# Nanobody variants against a bacterial NTF2 domain-containing protein

Target, a bacterial NTF2 domain-containing protein: MIDFDSAKAACEAYVRCLTESDLEALLDLFADDAAIEDPVGTDWREGKEVLRAFYAEACQGVAKAELTGNPRVAGNEVAFPFNVTAGAPGQQVVINIIDIFKFNEDGKIATMRAFWGPNNMAS

Starting nanobody, numbered sequentially along the chain: EVQLVESGGGLVQPGGSLRLSCAASGFTFSKYVMSWVRQAPGKGLEWIGTIIDEDWPIYNPSLKSLVTISRDNSKNTLYLQMNSLRAEDTATYYCAAKKRFGIGFFSGNFDYWGQGTTVTVSS

Modelled complex:
């Protein structure tokens, strides 16, 4: 079970680290054997080395990430809405995303699934 | 050796239609995310759209109603259909490939680029 404040802090840290390009702090949110599906429908990425490569590139492409509503916590999972502004100046898109984090017993993210697709993009 | 070869460019009248192709070789086409990017004379690069698999295109929102991207994994070919062409669509059109899709895609770092094909929209 994860408490609300801990789950919310993880969501806040996630969007802050993406915005600030703080790769090491971002990776510290995840378990060593964590896996992500981003966006849902694409191949899972598994393990810290793979996640490091993914998030290093994400930090280069993301100009800003910000929560757009309160996180929803149930059991050991949190679902939260946030927006990402991505791309080069003058050609940026805004992506409306819902992530789901599933935490392990140590309070680290064990899995993450990111819900976004063609209908969630605006310029 | 990886190759991306665009074709189908040329002179077209305003209001016309044009279909560009990109023939790919030297990599497993079905495992790559494919994109179209254009550059009008004296302007920067403009992302047109990306197709993750045969059923999952995403588009620059400002161009979404003007273009259709498709791919045929059995022929290792990417397509761009453009309709109702205008003078501002005059550009060099590039095919680009990236091994994985995700939020990091918007860094603009493609693994492979074609040489481009020129489209001129003029009376």
């Amino acid at each position: 079970m994860i408490d609300f404040d801990s789950a919310k802090a993880a969501c806040e840290a996630y969007v802050r680290c993406l915005t600030e390009s703080d790769l090491e702090a971002l990776l510290d949110l995840f378990a060593d054997d964590a896996a992500i599906e981003d966006p849902v429908g694409t191949d899972w990425r598994e393990g810290k080395e793979v996640l490091r490569a993914f998030y290093a590139e994400a930090c280069q492409g993301v100009a800003k990430a910000e929560l757009t509503g309160n996180p929803r916590v149930a059991g050991n999972e949190v679902a939260f809405p946030f927006n990402v502004t991505a791309g080069a100046p003058g050609q940026q898109v805004v992506i409306n995303i819902i992530d789901i984090f599933k935490f392990n017993e140590d309070g680290k993210i064990a899995t993450m699934r990111a819900f976004w697709g063609p209908n969630n993009m605006a310029s | 050796e990886v190759q991306l070869v665009e074709s189908g460019g040329g002179l077209v009248q305003p209001g016309g239609s044009l279909r560009l192709s990109c023939a790919a070789s030297g990599f497993t086409f079905s495992k790559y995310v494919m994109s179209w990017v254009r550059q009008a004379p004296g302007k920067g690069l403009e992302w047109i759209g990306t197709i993750i698999d045969e059923d999952w295109p995403i588009y620059n929102p400002s161009l979404k109603s003007l273009v259709t991207i498709s791919r045929d994994n059995s022929k290792n070919t990417l397509y761009l259909q453009m309709n109702s062409l205008r003078a501002e669509d005059t550009a060099t059109y590039y095919c680009a490939a990236k091994k994985r899709f995700g939020i990091g895609f918007f860094s603009g770092n493609f693994d492979y680029w074609g040489q481009g094909t020129t489209v001129t929209v003029s009376s």

All structures and effects on binding described here were computed, so they are plausible estimates and not measurements.

## Asn109Phe

Asn109Phe, in the binder's CDR3, left predicted binding essentially unchanged. Asn109 had donated or accepted a hydrogen bond at target Gln60, and the phenyl ring rested against that residue instead. Contacts also appeared elsewhere, including one between binder Trp47 and target Val93. Either the hydrogen bond was worth little or the new packing made up for it. The starting nanobody remained the running best.

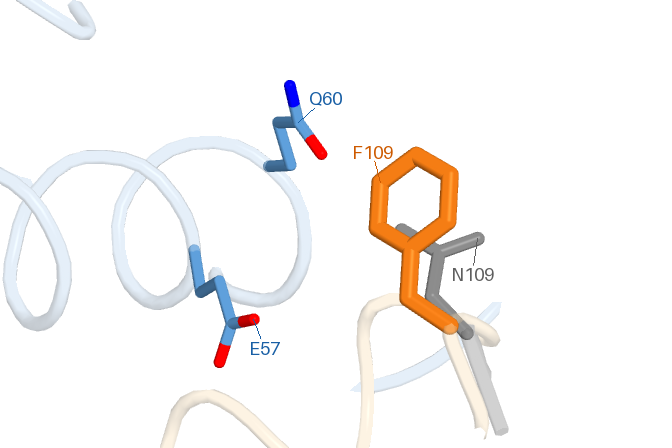
Asn109Phe beside target Glu57 and Gln60, with the old side chain in gray, the new one in orange and target residues in blue. Dashes in these pictures mark polar contacts in a single prediction; the text goes by what most predictions agree on, which may be fewer bonds.

## Arg100Lys/Phe106Ser

With Arg100Lys/Phe106Ser in CDR3, the modelled interaction was about as strong as before. Lys100 lay against target Arg45, still placing two positive charges close together. Phe106 had covered a hydrophobic patch formed by target Ala86, Val93, Ile95 and Met121, whereas serine only grazed Gly61, Ala86 and Gly87. New contacts, such as binder Trp56 with target Met121, may have offset the loss of the ring. Neither change was kept.

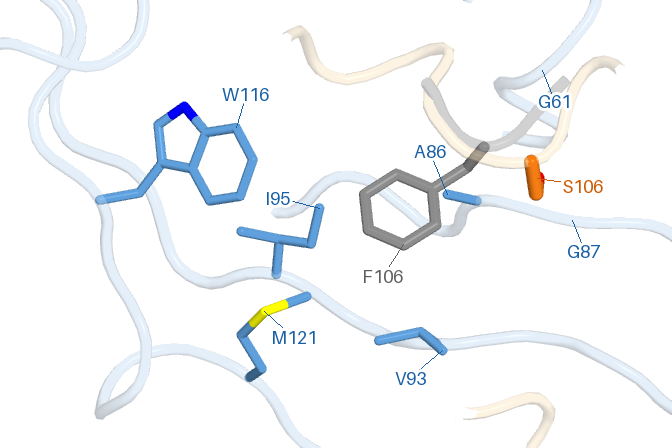
Phe106Ser with target Gly61, Ala86, Val93, Ile95 and Met121 among the surrounding residues.

## Gly102Glu

Predicted binding was reduced by Gly102Glu in CDR3. The glycine had made only glancing contact with target Asp38, Pro39, Phe54 and Trp116. Glutamate reached the ring of target Phe54, but also brought its carboxylate close to target Glu57. Repulsion between the two acids probably outweighed the added packing, and the change was dropped.

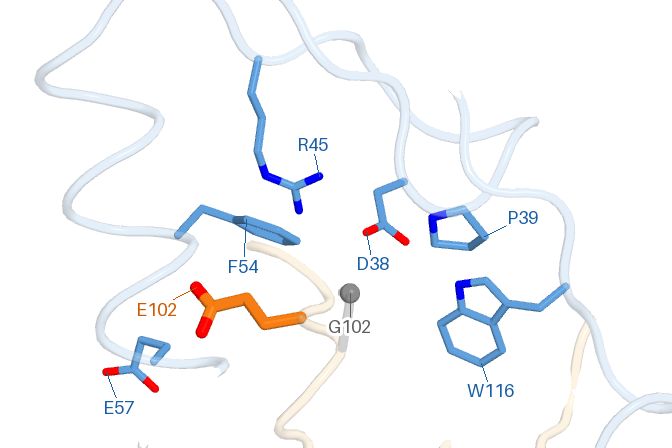
Gly102Glu among target Asp38, Pro39, Arg45, Phe54, Glu57 and Trp116.

## Trp56Met/Gly104Leu

The pair Trp56Met/Gly104Leu was computed to be unfavorable. In CDR2, Trp56 had lain across target Gly117 and Pro118, and the narrower methionine retained only Pro118. In CDR3, Leu104 pressed against target helix residues Glu57 and Ala58, which glycine had only skimmed, and binder Ser107 lost contact with target Gln60. The missing aromatic surface, crowding at the helix or both could have been responsible.

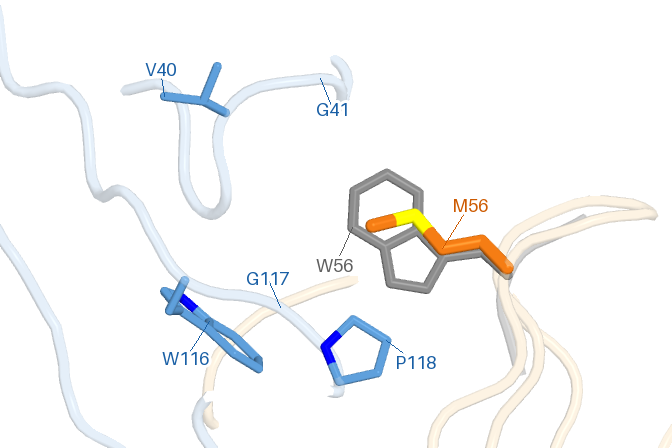
Trp56Met near target Val40, Gly41, Trp116, Gly117 and Pro118.

## Glu54Ser/Asn109Arg

Computed binding held level with Glu54Ser/Asn109Arg. Binder position 54, in CDR2, had no consistent contact with the target as either residue. Arg109 gave up the hydrogen bond to target Gln60 and only brushed Glu57 and Gln60, forming no salt bridge despite the nearby acid. This again suggested that the Asn109 hydrogen bond was dispensable. The running best stayed the same.

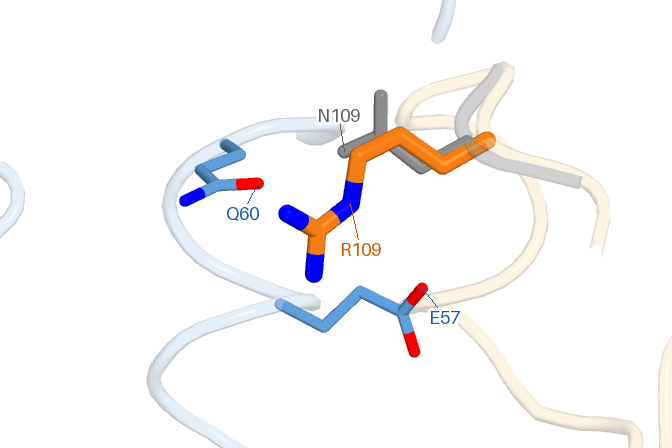
Asn109Arg next to target Glu57 and Gln60.

## Phe101Arg/Phe106Glu

The modelled interaction became much weaker with Phe101Arg/Phe106Glu. Binder Phe101 had sat against target Pro39 and Trp116, with a backbone hydrogen bond to Arg45, while binder Phe106 had occupied the patch around target Val93. The variant could not be placed reliably on the target, so its contacts were uncertain. Putting charges on two largely nonpolar surfaces was a likely cause, although the cost could not be divided between them.

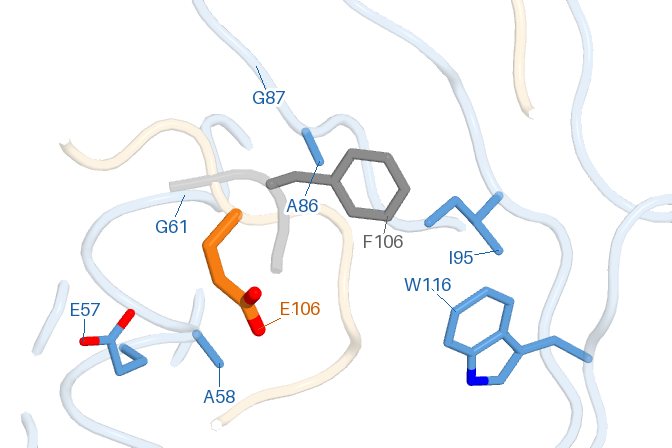
Phe106Glu with target Glu57, Ala58, Gly61, Ala86, Gly87, Ile95 and Trp116.

## Gly102Ser

Gly102Ser made no appreciable difference to predicted binding. Unlike glycine, serine settled against target Phe54 and formed a hydrogen bond to Glu57, and binder Trp47 and Pro61 both gained contact with target Met121. These additions brought no clear benefit, and the change was not kept. Set beside Gly102Glu, the result suggested that this site accepted a small neutral side chain more readily than a longer acidic one.

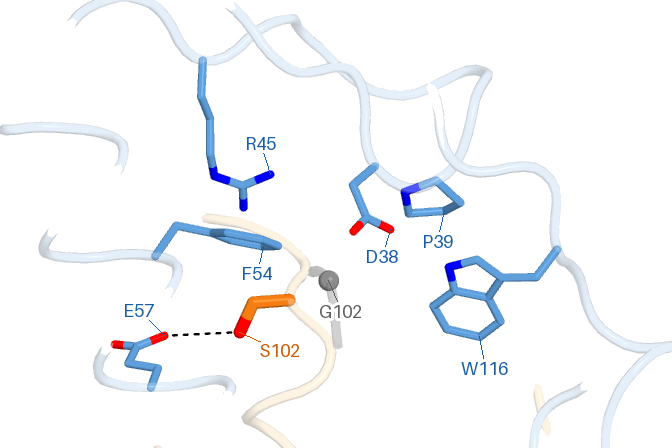
Gly102Ser surrounded by target Asp38, Pro39, Arg45, Phe54, Glu57 and Trp116.

## Glu54Asp

Shortening a CDR2 acid through Glu54Asp was computed to be neutral. The charge was preserved, and neither side chain engaged the target consistently. Elsewhere, binder Arg100 gained a hydrogen bond to the backbone of target Asp43, but the design did not displace the running best.

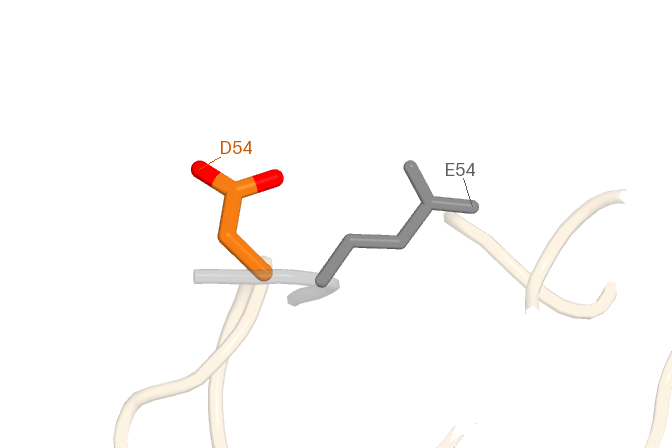
Glu54Asp on the binder, with no target residue near enough to be drawn.

## Ile58Ala/Phe106Tyr

Computed binding went down with Ile58Ala/Phe106Tyr. In CDR2, Ile58 had touched target Pro118 and Met121, but alanine reached only Pro118. Tyr106 kept target Ala86 and Val93 and added Gly87, while losing Ile95 and Met121. Both changed positions thus gave up hydrophobic contact, which plausibly explained the decline even though binder Trp47 picked up target Met121.

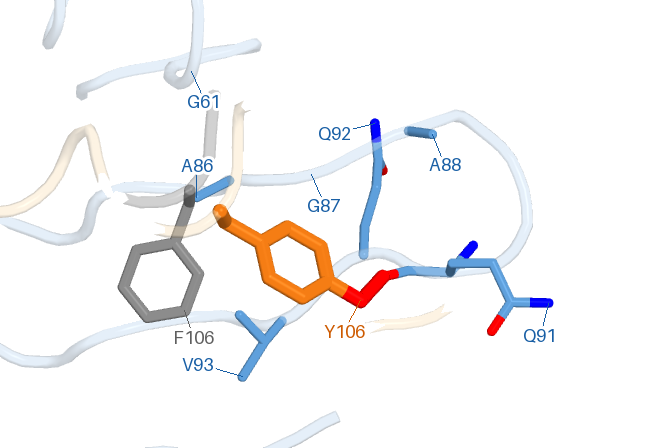
Phe106Tyr near target residues including Ala86, Gly87, Gln91 and Val93.

## Arg100Tyr

Arg100Tyr left the modelled interaction about where it was. The change removed a positive CDR3 charge from beside target Arg45, but tyrosine made only faint contact with target Asp43 and Arg45. The like-charge pairing therefore seemed to carry little net cost. The starting nanobody was still the running best.

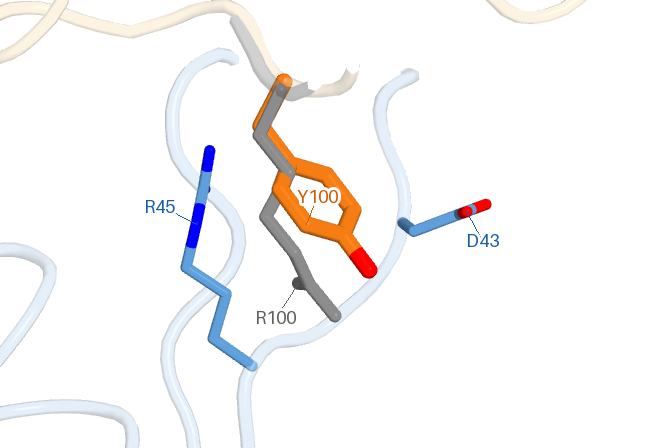
Arg100Tyr alongside target Asp43 and Arg45.

## Ile58Tyr/Lys98Arg

Predicted binding improved with Ile58Tyr/Lys98Arg. Tyr58 retained the isoleucine's contacts with target Pro118 and Met121 and extended to Trp116 and Gly117. In CDR3, Arg98 preserved the salt bridge that lysine had made with target Glu57. Binder Trp47 and Pro61 also gained target Met121, while binder Ile103 lost target Ala58.

A broad aromatic face suits a surface of proline, glycine and tryptophan, making position 58 a plausible source of the gain, but arginine may also have contributed. Both changes were carried forward as the new running best.

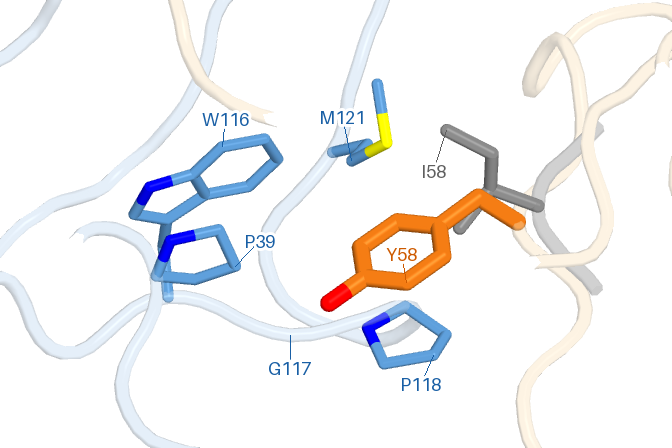
Ile58Tyr with target Pro39, Trp116, Gly117, Pro118 and Met121.

## Gly104Ala/Phe110Tyr

Adding Gly104Ala/Phe110Tyr in CDR3 sharply reduced predicted binding. The alanine methyl group bore against target Phe54, Glu57 and Ala58, where glycine had made only light contact. Binder position 110 had no persistent target contact before or after. Farther away, framework Glu46 and Trp47 lost target Gln91 and Met121, respectively. Crowding at the helix may have shifted the binder, although an indirect effect of Tyr110 on the loop could not be excluded. The pair was discarded.

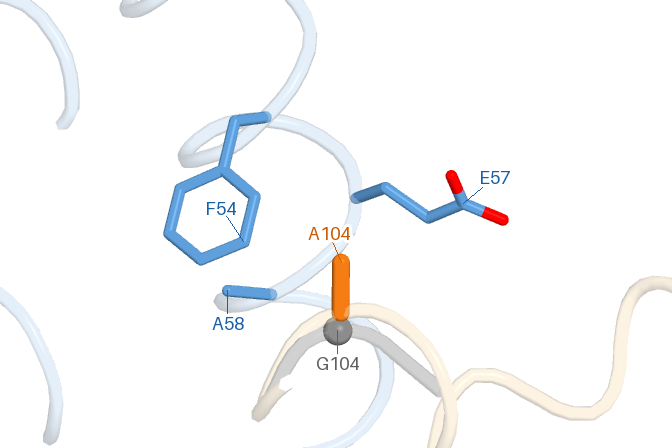
Gly104Ala beside target Phe54, Glu57 and Ala58.

## Asp53Glu/Glu54Ser

The CDR2 pair Asp53Glu/Glu54Ser was computed to be favorable. Neither original residue had a stable target contact, nor did Ser54, and Glu53 came close to the like charge of target Asp43. Framework Leu45 gained a backbone hydrogen bond to target Gln91, while binder Trp56 lost target Gly41. These contacts did not clearly explain the improvement. Both changes joined Tyr58 and Arg98 in the running best.

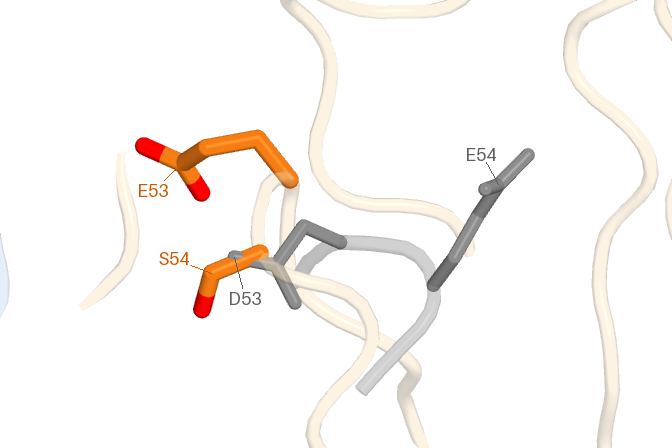
Asp53Glu/Glu54Ser on the binder, with no target residue close enough to be drawn.

## Gly104Phe

Computed binding fell steeply with Gly104Phe. Glycine had fitted lightly against target Phe54, Glu57 and Ala58, whereas the ring lay on Glu57 and Gly61. Binder Ser107 lost its hydrogen bond to target Glu57 and its contact with Gln60, and binder Arg100 lost its hydrogen bond to the target Asp43 backbone. New contacts from binder Phe105 to target Trp116 and Met121 did not compensate. This single change suggested that bulk at 104 forced CDR3 into a less favorable arrangement, and glycine was retained.

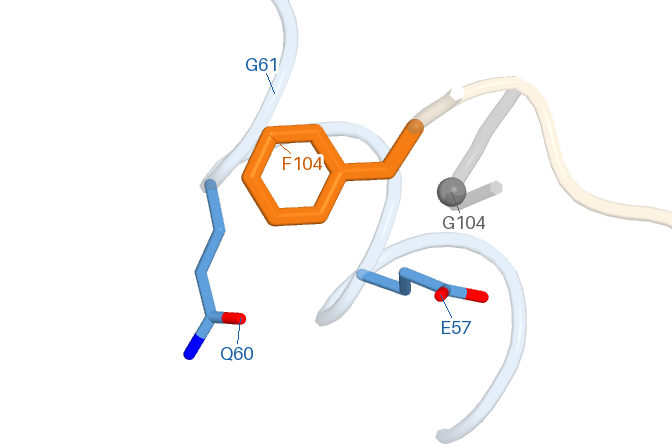
Gly104Phe near target Glu57, Gln60 and Gly61, with the old binder superimposed on the new pose.

## Tyr58Ile/Arg98Lys

Restoring two starting residues through Tyr58Ile/Arg98Lys made the modelled interaction much weaker. Ile58 held target Pro118 and Met121 but no longer reached Trp116 or Gly117, and binder Trp47 and Pro61 lost target Met121. Lys98 still formed the salt bridge to target Glu57. The reversal supported the value of Tyr58 and Arg98 in a second background, again without separating them, and both stayed in the running best.

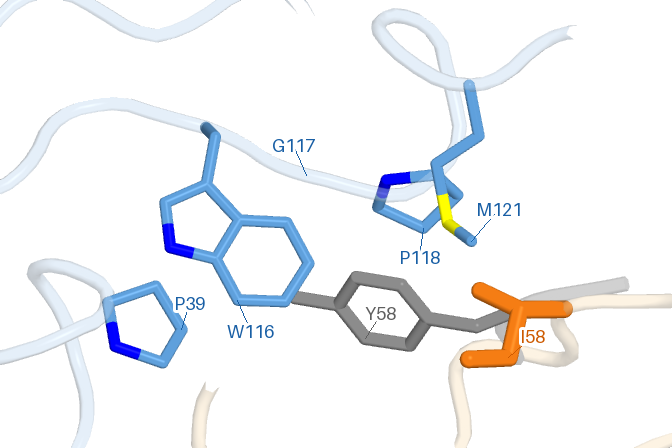
Tyr58Ile facing target Pro39, Trp116, Gly117, Pro118 and Met121.

## Phe101Trp/Gly104Arg

Phe101Trp/Gly104Arg was computed to be strongly unfavorable. Trp101 reproduced the phenylalanine's contacts with target Pro39, Trp116 and Arg45. Arg104 stretched along target Glu57, Gln60 and Gly61, making a backbone hydrogen bond to Glu57 and another hydrogen bond to Gln60. Binder Ser107, however, lost its hold on those two residues. The resemblance to Gly104Phe pointed toward position 104, though a cost from the larger ring at 101 remained possible. Neither change was kept.

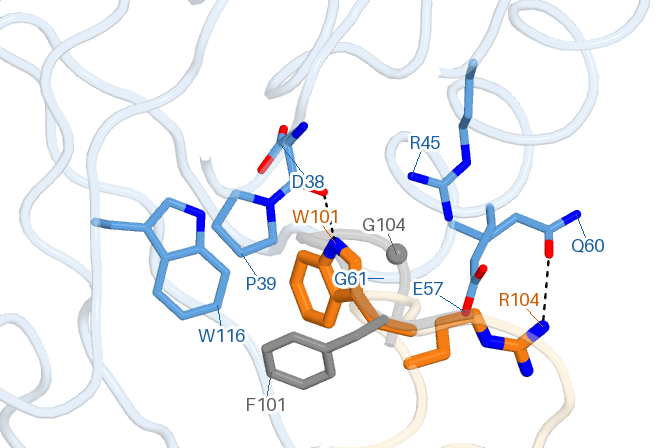
Phe101Trp/Gly104Arg with target Asp38, Pro39, Arg45, Glu57, Gln60, Gly61 and Trp116.

## Tyr58Phe

Computed binding went up with Tyr58Phe. Without its hydroxyl, the ring still covered target Trp116, Gly117 and Pro118, though it no longer touched Met121, and binder Trp56 gained contact with target Gly117. This mostly nonpolar surface may have offered the hydroxyl too little in return for shedding water. The design became the running best.

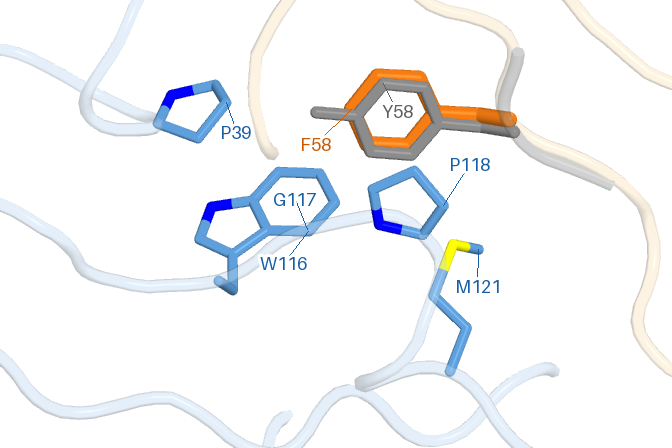
Tyr58Phe next to target Pro39, Trp116, Gly117, Pro118 and Met121.

## Asp53Glu/Glu54Ser/Ile58Phe/Lys98Arg

The best design overall differed from the start by Asp53Glu/Glu54Ser/Ile58Phe/Lys98Arg. Its predicted binding was greatly improved, and its interface was modelled with confidence.

Its sequence: EVQLVESGGGLVQPGGSLRLSCAASGFTFSKYVMSWVRQAPGKGLEWIGTIIESDWPFYNPSLKSLVTISRDNSKNTLYLQMNSLRAEDTATYYCAARKRFGIGFFSGNFDYWGQGTTVTVSS

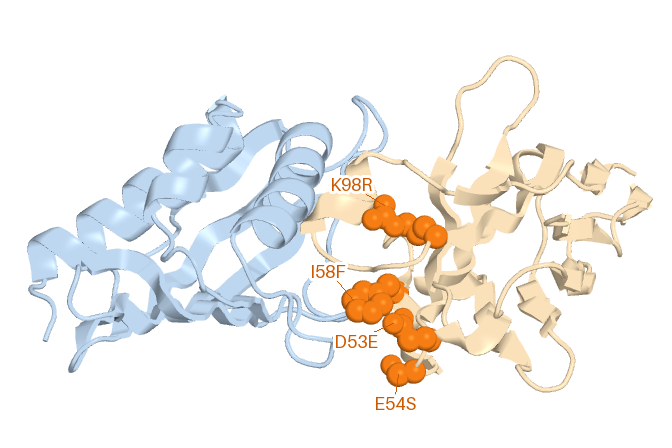
The whole final complex, with the target in pale blue, the binder in pale orange and side chains that differ from the start as orange spheres.

## What the predictions favored

The predictions favored an aromatic side chain at binder position 58 against target Trp116, Gly117 and Pro118, with phenylalanine preferred to tyrosine and binder Trp56 alongside. CDR3 supplied further hydrophobic contact: Phe101 on target Pro39 and Trp116, Ile103 on target Phe54 and Val84, and Phe106 on the patch around target Val93, although one paired design tolerated serine at 106. The framework also took part, with Leu45 and Glu46 at target Gln91, and Trp47 and Pro61 at target Met121.

At the target helix, the favored arrangement had a basic binder residue at 98 paired with Glu57, arginine in the best design, and binder Ser107 meeting Glu57 and Gln60. Binder Glu53 and Ser54 were favorable together for unclear reasons, while the changes tried at 100 and 109 made little difference.

The predictions argued against glutamate at binder position 102, against the charged pair Phe101Arg/Phe106Glu, and against replacing Gly104. Every design with a side chain at 104 had weaker predicted binding, even where it added contacts, though only phenylalanine was tested alone. Glycine remained the best-supported choice where CDR3 passed the target helix.